Changing a nanobody against a clostridial protein

The target was a carboxymuconolactone decarboxylase-like domain-containing protein from Clostridia.

Target sequence, possibly one domain of the protein: MDFKEMMENFKKENGEIPKPLELLGQLDESLVVNHMTDMMFTYSKEAIPQKYKVLIALSAAIALGSQPCILNYTMRAKMAGASVQEIMEAFAIAKFSKAGTTLSSSLPALEWLVNNK

Starting nanobody, numbered sequentially along its chain like the target: QVQLQESGGGLVQAGGSLRLSCAASGTISSFDDVGWYRQAPGKERELVASIVPGDSTYYADSVKGRFTISRDNAKNTVYLQMNSLKPEDTAVYYCAVLKWYGLGDYPAKLYWGQGTQVTVSS

The two are predicted to dock like this:
Amino acid sequence: MDFKEMMENFKKENGEIPKPLELLGQLDESLVVNHMTDMMFTYSKEAIPQKYKVLIALSAAIALGSQPCILNYTMRAKMAGASVQEIMEAFAIAKFSKAGTTLSSSLPALEWLVNNK
Amino acid sequence: QVQLQESGGGLVQAGGSLRLSCAASGTISSFDDVGWYRQAPGKERELVASIVPGDSTYYADSVKGRFTISRDNAKNTVYLQMNSLKPEDTAVYYCAVLKWYGLGDYPAKLYWGQGTQVTVSS
């Protein structure tokens, strides 16, 4: 599918083109086409069932702190059959992973304090 | 905008079958999530069956083996084949389409149909 076909489909479906696609397409159409193609490729992989693939994406979004991504992937996880409990576990894993990073990034300060009372 | 219209509901005897159809006015692509929800009187709406990217399907435990979701993207139509119907399947059934464009923080959009009544008599 080329860029023009993609934008026509967006207009038909939504009455407008999403602003990020519009602006990026004005600068480099190939980046829009490649992004959408990569999305289809990514979700076509079969080793991880789709429910868990979306839960992984949700955990990544939580760790990155993107509120719209977190909402989008939560909705997609529910559509893929994830329970509230499974979604909360993805949240817990992401939160704990981020906490571990906080601990390790503090190490120089902790070492200084130990050596300087 | 995607507009969704369900059809194929009605009154059926326990053990019978119905096939629900959901016609979409906009394009349904292979990376959209499509599904059927139901809501019985006094209960919360629940996801019954879905197809998500990669043709991965989900079925609620209460309908596994009895219901089959399918879609025909050329006709922009989603189907729910309901076999071996039970009185507890009585509900309004809603078609749903979740459009997600793969753009980080761009909001996904969940579209709902108007619903079709399914009544299963004992």

All structures and effects were computed predictions, and none was measured in a laboratory.

The first trial changed the nanobody's Leu110 to Glu in CDR3, where the leucine only grazed target Met75. The change was predicted to be harmless. Glutamate lay against Met75, but with no gain, and the starting nanobody remained the best design so far.

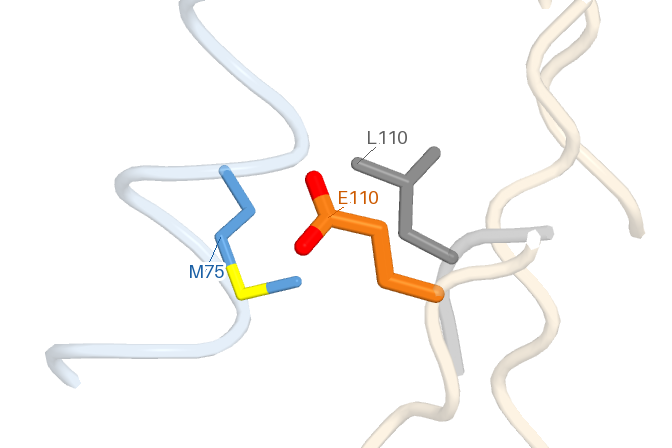
Leu110 to Glu beside target Met75, with the old side chain in gray, the new one in orange and target residues in blue. Each close-up shows one of several predicted models, with close polar atoms joined by dashes; the description keeps to bonds found in a majority of the models.

The second trial changed Leu98 to Thr and Tyr101 to Asn, both in CDR3. The leucine had rested on target Met75, Arg76 and Met79, and the tyrosine on target Phe10 and Asn14. The predicted effect was negative, and the pair was dropped. Threonine kept only Arg76, while asparagine hardly reached the target. Smaller, polar side chains probably covered these largely nonpolar surfaces poorly, though either change could have been responsible.

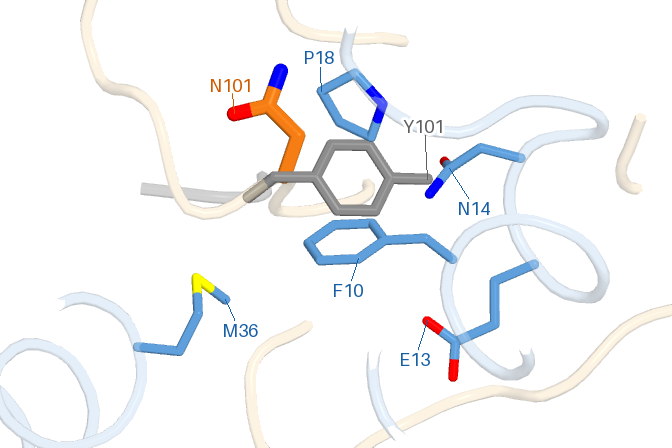
Tyr101 to Asn, with target Phe10, Glu13, Asn14, Pro18 and Met36.

The third trial changed Leu103 to His, replacing a CDR3 side chain that lay against target Pro18 and Leu21. This was predicted to be harmless, with no advantage to carry forward. Histidine made no lasting contact, but nanobody Asp105 and Tyr106 gained hydrogen bonds to target Ser66 and Glu16, which may have offset the loss.

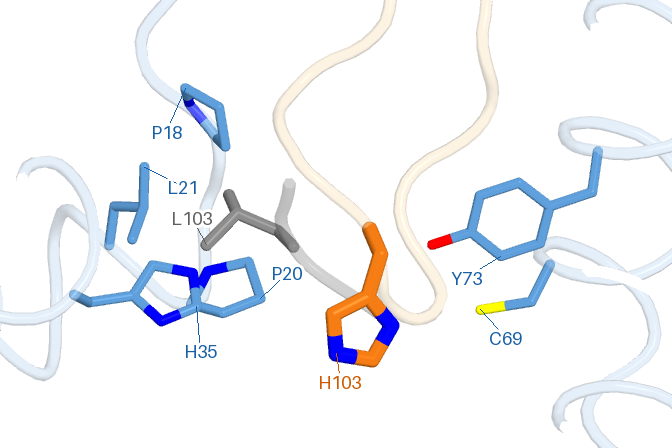
Leu103 to His, with target Pro18, Pro20, Leu21 and His35.

The fourth trial combined Tyr101 to Phe with Gly104 to Asp in CDR3. The tyrosine had touched target Phe10 and Asn14, and the glycine had skimmed target Pro68, Cys69 and Asn72. Together the changes were predicted to be helpful, and this became the best design so far. Phenylalanine kept the tyrosine's contacts and added target Pro18. Aspartate met target Cys69 and Tyr73, hydrogen bonding to Tyr73 and, through its own backbone, to Asn72. Either the more nonpolar ring or the new polar anchor could explain the gain, which came despite the loss of a salt bridge between nanobody Asp33 and target Arg76.

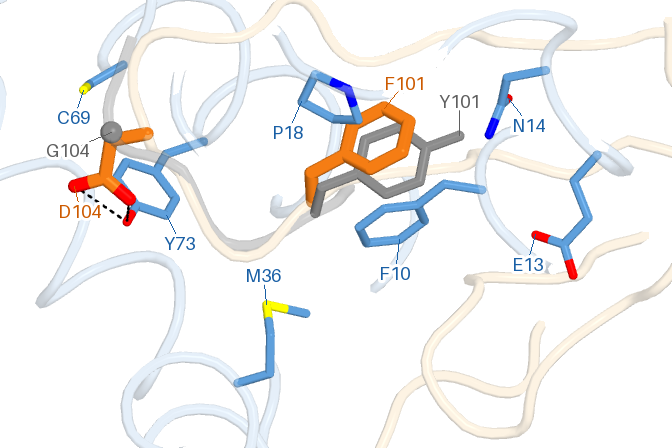
Tyr101 to Phe and Gly104 to Asp, with target Phe10, Asn14, Pro18, Cys69 and Tyr73.

The fifth trial changed Asp33 to Phe in CDR1 and Trp100 to Gln in CDR3. The aspartate now touched target Met79, and the tryptophan lay across target Met39, Tyr43 and Arg76. The predicted effect was neutral, so neither change was kept. Phenylalanine reached target Val54, Arg76 and Met79, while glutamine hydrogen bonded to Arg76. Nonpolar contact gained at one position may have balanced that lost at the other.

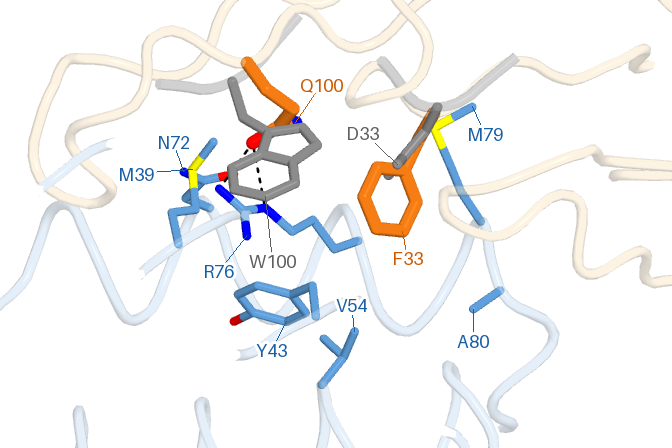
Trp100 to Gln and Asp33 to Phe, with target Met39, Tyr43, Val54, Arg76 and Met79.

The sixth trial changed Ser50 to Leu in CDR2 and Trp100 to Leu. The serine had hydrogen bonded to the backbone of target Met79, and the tryptophan still covered target Met39, Tyr43 and Arg76. The predicted effect was positive, and both leucines entered the best design so far. Leu50 settled against target Gln50 and Ala80, and Leu100 retained Met39 and Arg76. Nanobody Tyr37 took over the bond to Met79, and Asp33 regained its salt bridge. The leucines may have let the surfaces fit more closely, but their separate contributions were unknown.

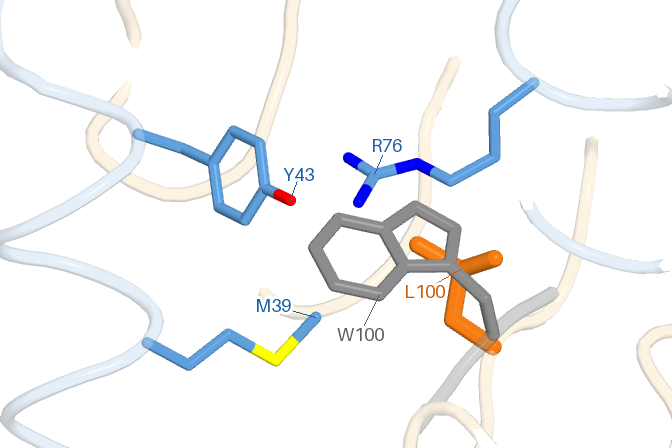
Trp100 to Leu, with target Met39, Tyr43 and Arg76.

The seventh trial changed Ser29 to Tyr in CDR1, where the serine had touched and hydrogen bonded to target Glu13. The change was predicted to be helpful and joined the best design so far. Tyrosine lay against target Met6 and Phe10 and hydrogen bonded to target Asn9, while nanobody Gln1 and Thr27 gained backbone hydrogen bonds to Glu13. A large ring with a polar tip probably suited this helix, which presents nonpolar and polar side chains together.

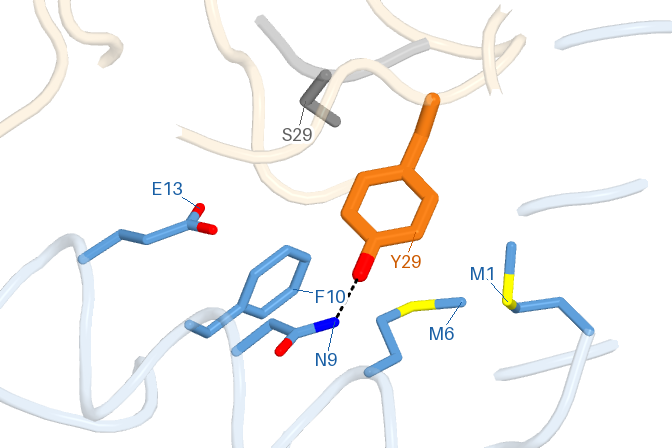
Ser29 to Tyr, with target Met6, Asn9, Phe10 and Glu13.

The eighth trial changed Asp33 to Glu, lengthening the side chain that formed the salt bridge with target Arg76. The predicted effect was neutral, and aspartate stayed. Glutamate preserved the bridge and added a hydrogen bond to target Gln50. Either acid apparently could reach the arginine.

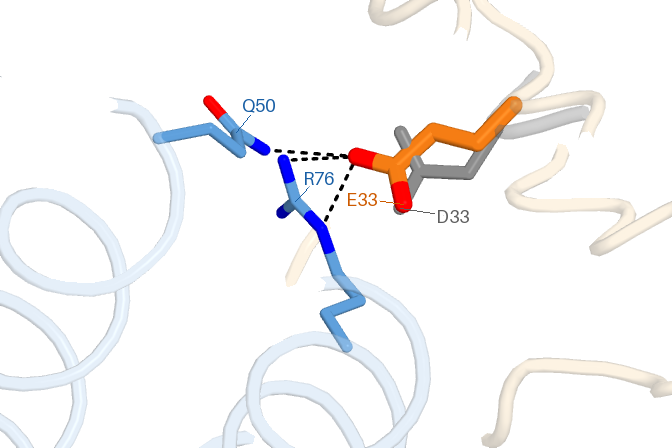
Asp33 to Glu, with target Gln50 and Arg76.

The ninth trial paired Asp33 to Val with Phe101 to Leu. The aspartate had been bridged to target Arg76, and the phenylalanine had contacted target Phe10, Asn14 and Pro18. The pair was predicted to be very harmful and was discarded. Valine could not form the bridge and scarcely met the target, while leucine lost Asn14. Because an earlier design had improved while losing that bridge, the missing ring may also have mattered, although this trial could not separate the causes.

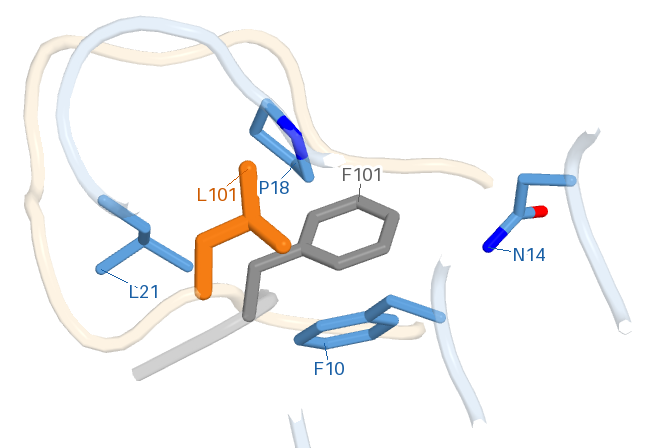
Phe101 to Leu, with target Phe10, Asn14, Pro18 and Leu21.

The tenth trial changed Phe31 to His in CDR1 and Pro53 to Ile in CDR2. The phenylalanine had sat against target Met6, Phe10 and Met36, and the proline against target Met39, Met40 and Tyr43. The predicted effect was strongly negative, and both original residues stayed. Histidine touched Met36 and Met39 but left Met6 and Phe10, while isoleucine kept the proline's partners. The more polar ring may have suited its site poorly, or CDR2 may have needed the rigidity of proline.

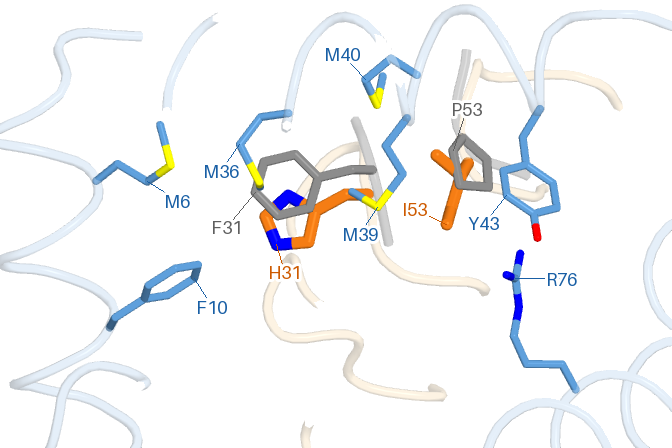
Phe31 to His and Pro53 to Ile, with target Met6, Phe10, Met36, Met39, Met40 and Tyr43.

The eleventh trial changed Leu50 to Ser and Tyr106 to Phe. The leucine had rested on target Ala80. The tyrosine, in CDR3, had lain on target Pro18 and hydrogen bonded to target Asn14 and Glu16. These changes were predicted to be harmful and were not kept. Serine recovered its bond to the backbone of target Met79 but lost Ala80. Phenylalanine held on to Pro18 and a backbone bond to target Asn72, but lacked the hydroxyl for the other hydrogen bonds. Either loss could have contributed.

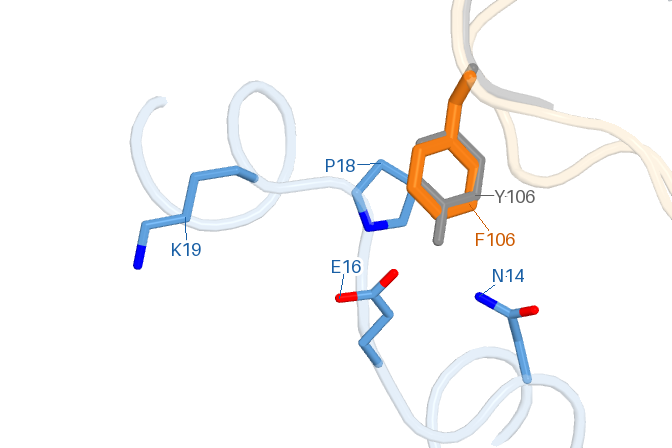
Tyr106 to Phe, with target Asn14, Glu16, Pro18 and Lys19.

The twelfth trial changed Val52 to Thr in CDR2, where valine touched target Tyr43 and Gln50. This was predicted to be harmless, and the best design so far stood. Threonine, similar in shape but more polar, kept only Gln50, suggesting that the contact with Tyr43 mattered little here.

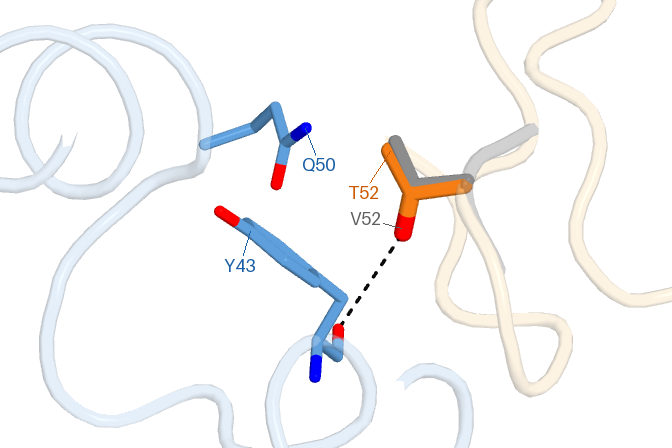
Val52 to Thr, with target Tyr43 and Gln50.

The thirteenth trial changed Tyr29 to Ile and Phe31 to Val. Both rings had contacted target Met6 and Phe10, with the tyrosine also bonding to target Asn9 and the phenylalanine touching target Met36. The predicted effect was negative, so the rings were retained. Isoleucine found no stable partner, valine touched only target Met39, and the backbone bonds from nanobody Gln1 and Thr27 to target Glu13 disappeared. The branched side chains were probably too short to reach the same patch.

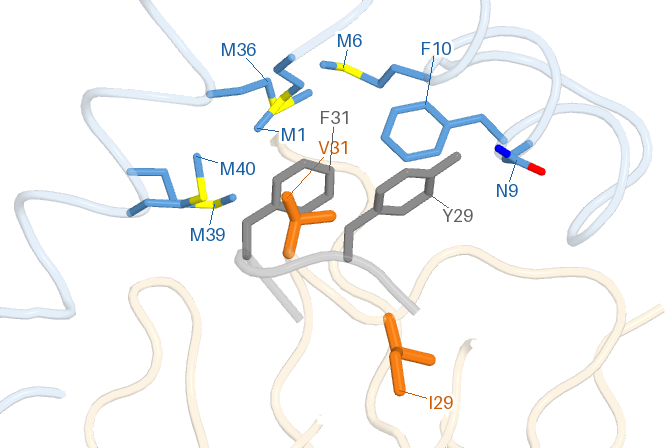
Phe31 to Val and Tyr29 to Ile, with target Met6, Asn9, Phe10, Met36 and Met39.

The fourteenth trial changed Asp105 to Thr and Ala108 to Gly in CDR3. The aspartate had only brushed target Ser66, Pro68, Cys69 and Asn72, and the alanine's backbone had hydrogen bonded to Asn72. The pair was predicted to be harmless and was not adopted. Threonine leaned on Cys69, while glycine lost the backbone bond. These contacts may have been minor, or their effects may have cancelled.

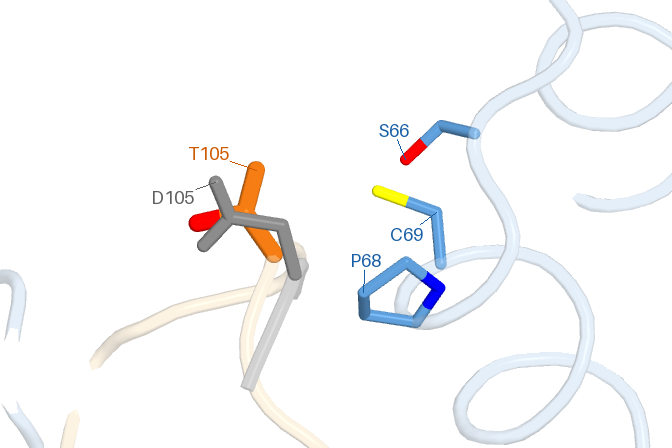
Asp105 to Thr, with target Ser66, Pro68 and Cys69.

The fifteenth trial changed Leu50 to Arg and Gly54 to Ser in CDR2. The leucine had touched target Ala80, and the glycine had made only slight contact with target Met40 and Ser44. The combination was predicted to be very harmful and was dropped. Arginine bonded to the backbone of target Met79 and serine to that of target Tyr43, while nanobody Ser56 lost its bond to the backbone of Ser44. The contacts did not readily explain so large a decline. A positive charge near target Arg76, or strain from replacing glycine, might have been the cause.

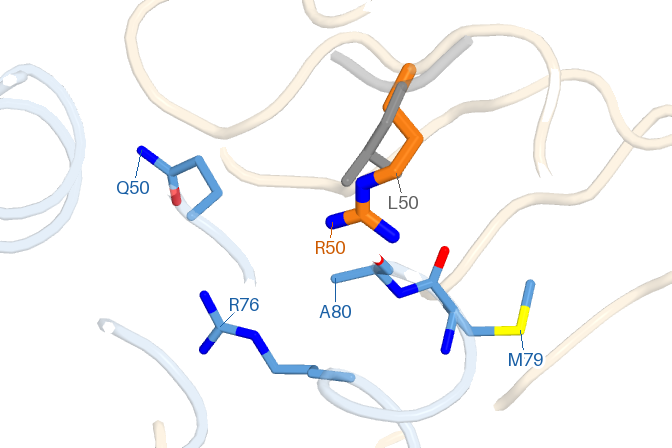
Leu50 to Arg, with target Gln50, Arg76, Met79 and Ala80.

The sixteenth trial changed Phe31 to Tyr, adding a hydroxyl to the ring that lay against target Met6, Phe10 and Met36. The predicted effect was negative, and phenylalanine stayed. Tyrosine kept those partners and added target Met39, which nanobody Pro53 no longer touched. The hydroxyl may have crowded the site or been poorly accommodated among nonpolar neighbors.

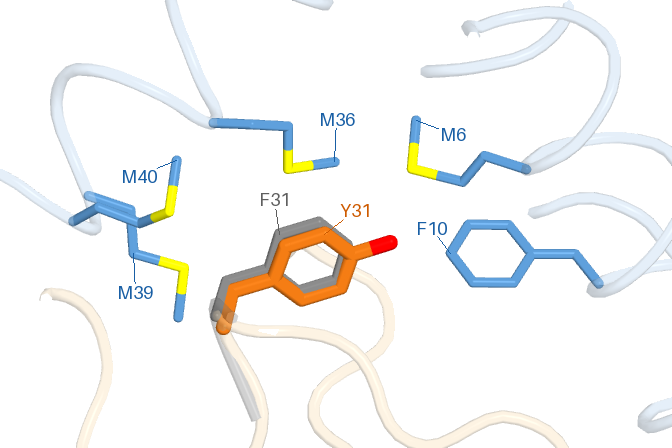
Phe31 to Tyr, with target Met6, Phe10, Met36, Met39 and Met40.

The seventeenth trial changed Phe31 to Trp, placing a larger ring system at the same site on target Met6, Phe10 and Met36. This was predicted to be harmful and was also set aside. Tryptophan made the same contacts as tyrosine, and nanobody Pro53 again lost target Met39. Taken together, the variants suggested a site matched to the size and nonpolar character of phenylalanine.

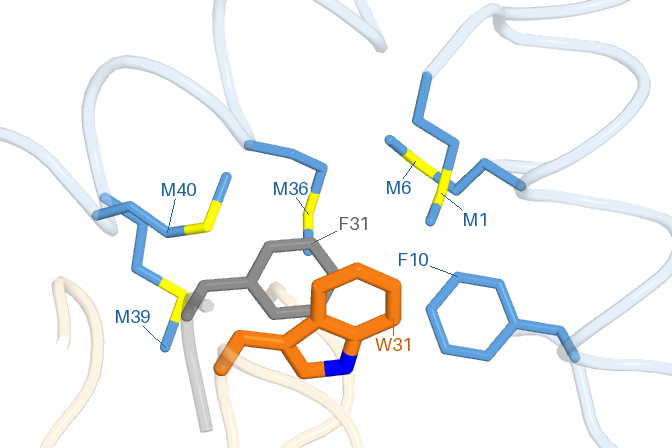
Phe31 to Trp, with target Met6, Phe10, Met36, Met39 and Met40.

The eighteenth trial changed Asp104 to Glu. The aspartate had contacted target Cys69 and Tyr73, with a hydrogen bond to Tyr73 and a backbone bond to target Asn72. The predicted effect was neutral, and aspartate was retained. Glutamate kept the backbone bond, touched Tyr73 and target Met39, and hydrogen bonded to target His35 instead. The longer acid seemed simply to exchange one polar partner for another.

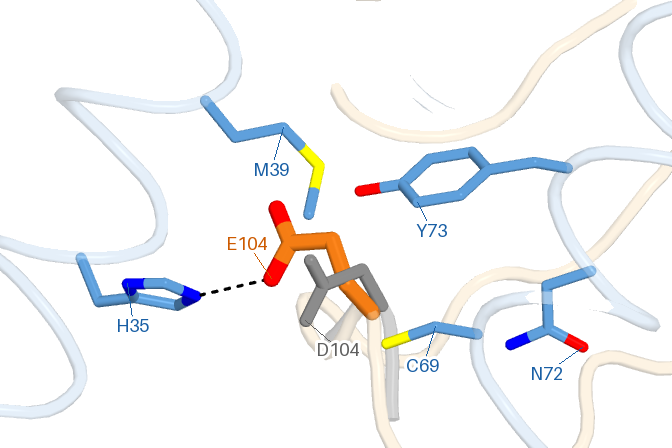
Asp104 to Glu, with target His35, Met39, Cys69, Asn72 and Tyr73.

The best design overall came from the seventh trial and carried Ser29 to Tyr, Ser50 to Leu, Trp100 to Leu, Tyr101 to Phe and Gly104 to Asp. Its predicted advantage over the starting nanobody was large, and its interface was modelled with confidence.

Final sequence: QVQLQESGGGLVQAGGSLRLSCAASGTIYSFDDVGWYRQAPGKERELVALIVPGDSTYYADSVKGRFTISRDNAKNTVYLQMNSLKPEDTAVYYCAVLKLFGLDDYPAKLYWGQGTQVTVSS

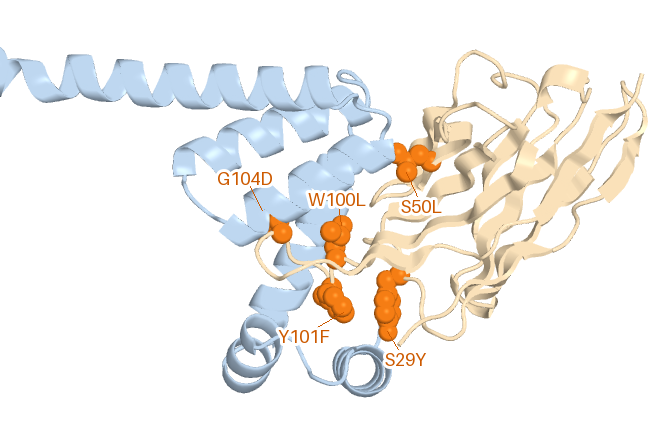
The final complex, with the target in pale blue, the nanobody in pale orange and side chains that differ from the start as orange spheres.

The predictions favored aromatic side chains on the target surface around Met6, Phe10, Pro18 and Met36. The clearest evidence came from single changes, which supported tyrosine at nanobody position 29 and phenylalanine at position 31, where larger rings did worse. Phenylalanine at 101 was supported by paired changes. Paired changes also favored leucines at 50, 98 and 100, facing target Ala80, Met75, Arg76 and Met39, and keeping Pro53 against target Met39, Met40 and Tyr43.

Polar groups accompanied this packing in the best models: an acid at nanobody position 33 for target Arg76, an acid at 104 near target Tyr73, and the hydroxyl of Tyr106 for target Asn14 and Glu16. Aspartate and glutamate served about equally at both acidic positions, and nanobody positions 52, 103, 105, 108 and 110 tolerated the changes tried. The predictions argued against replacing Phe31, against shrinking the side chains at 29 and 101, and against combining Arg50 with Ser54. Additional contacts alone were no guarantee of a better predicted fit.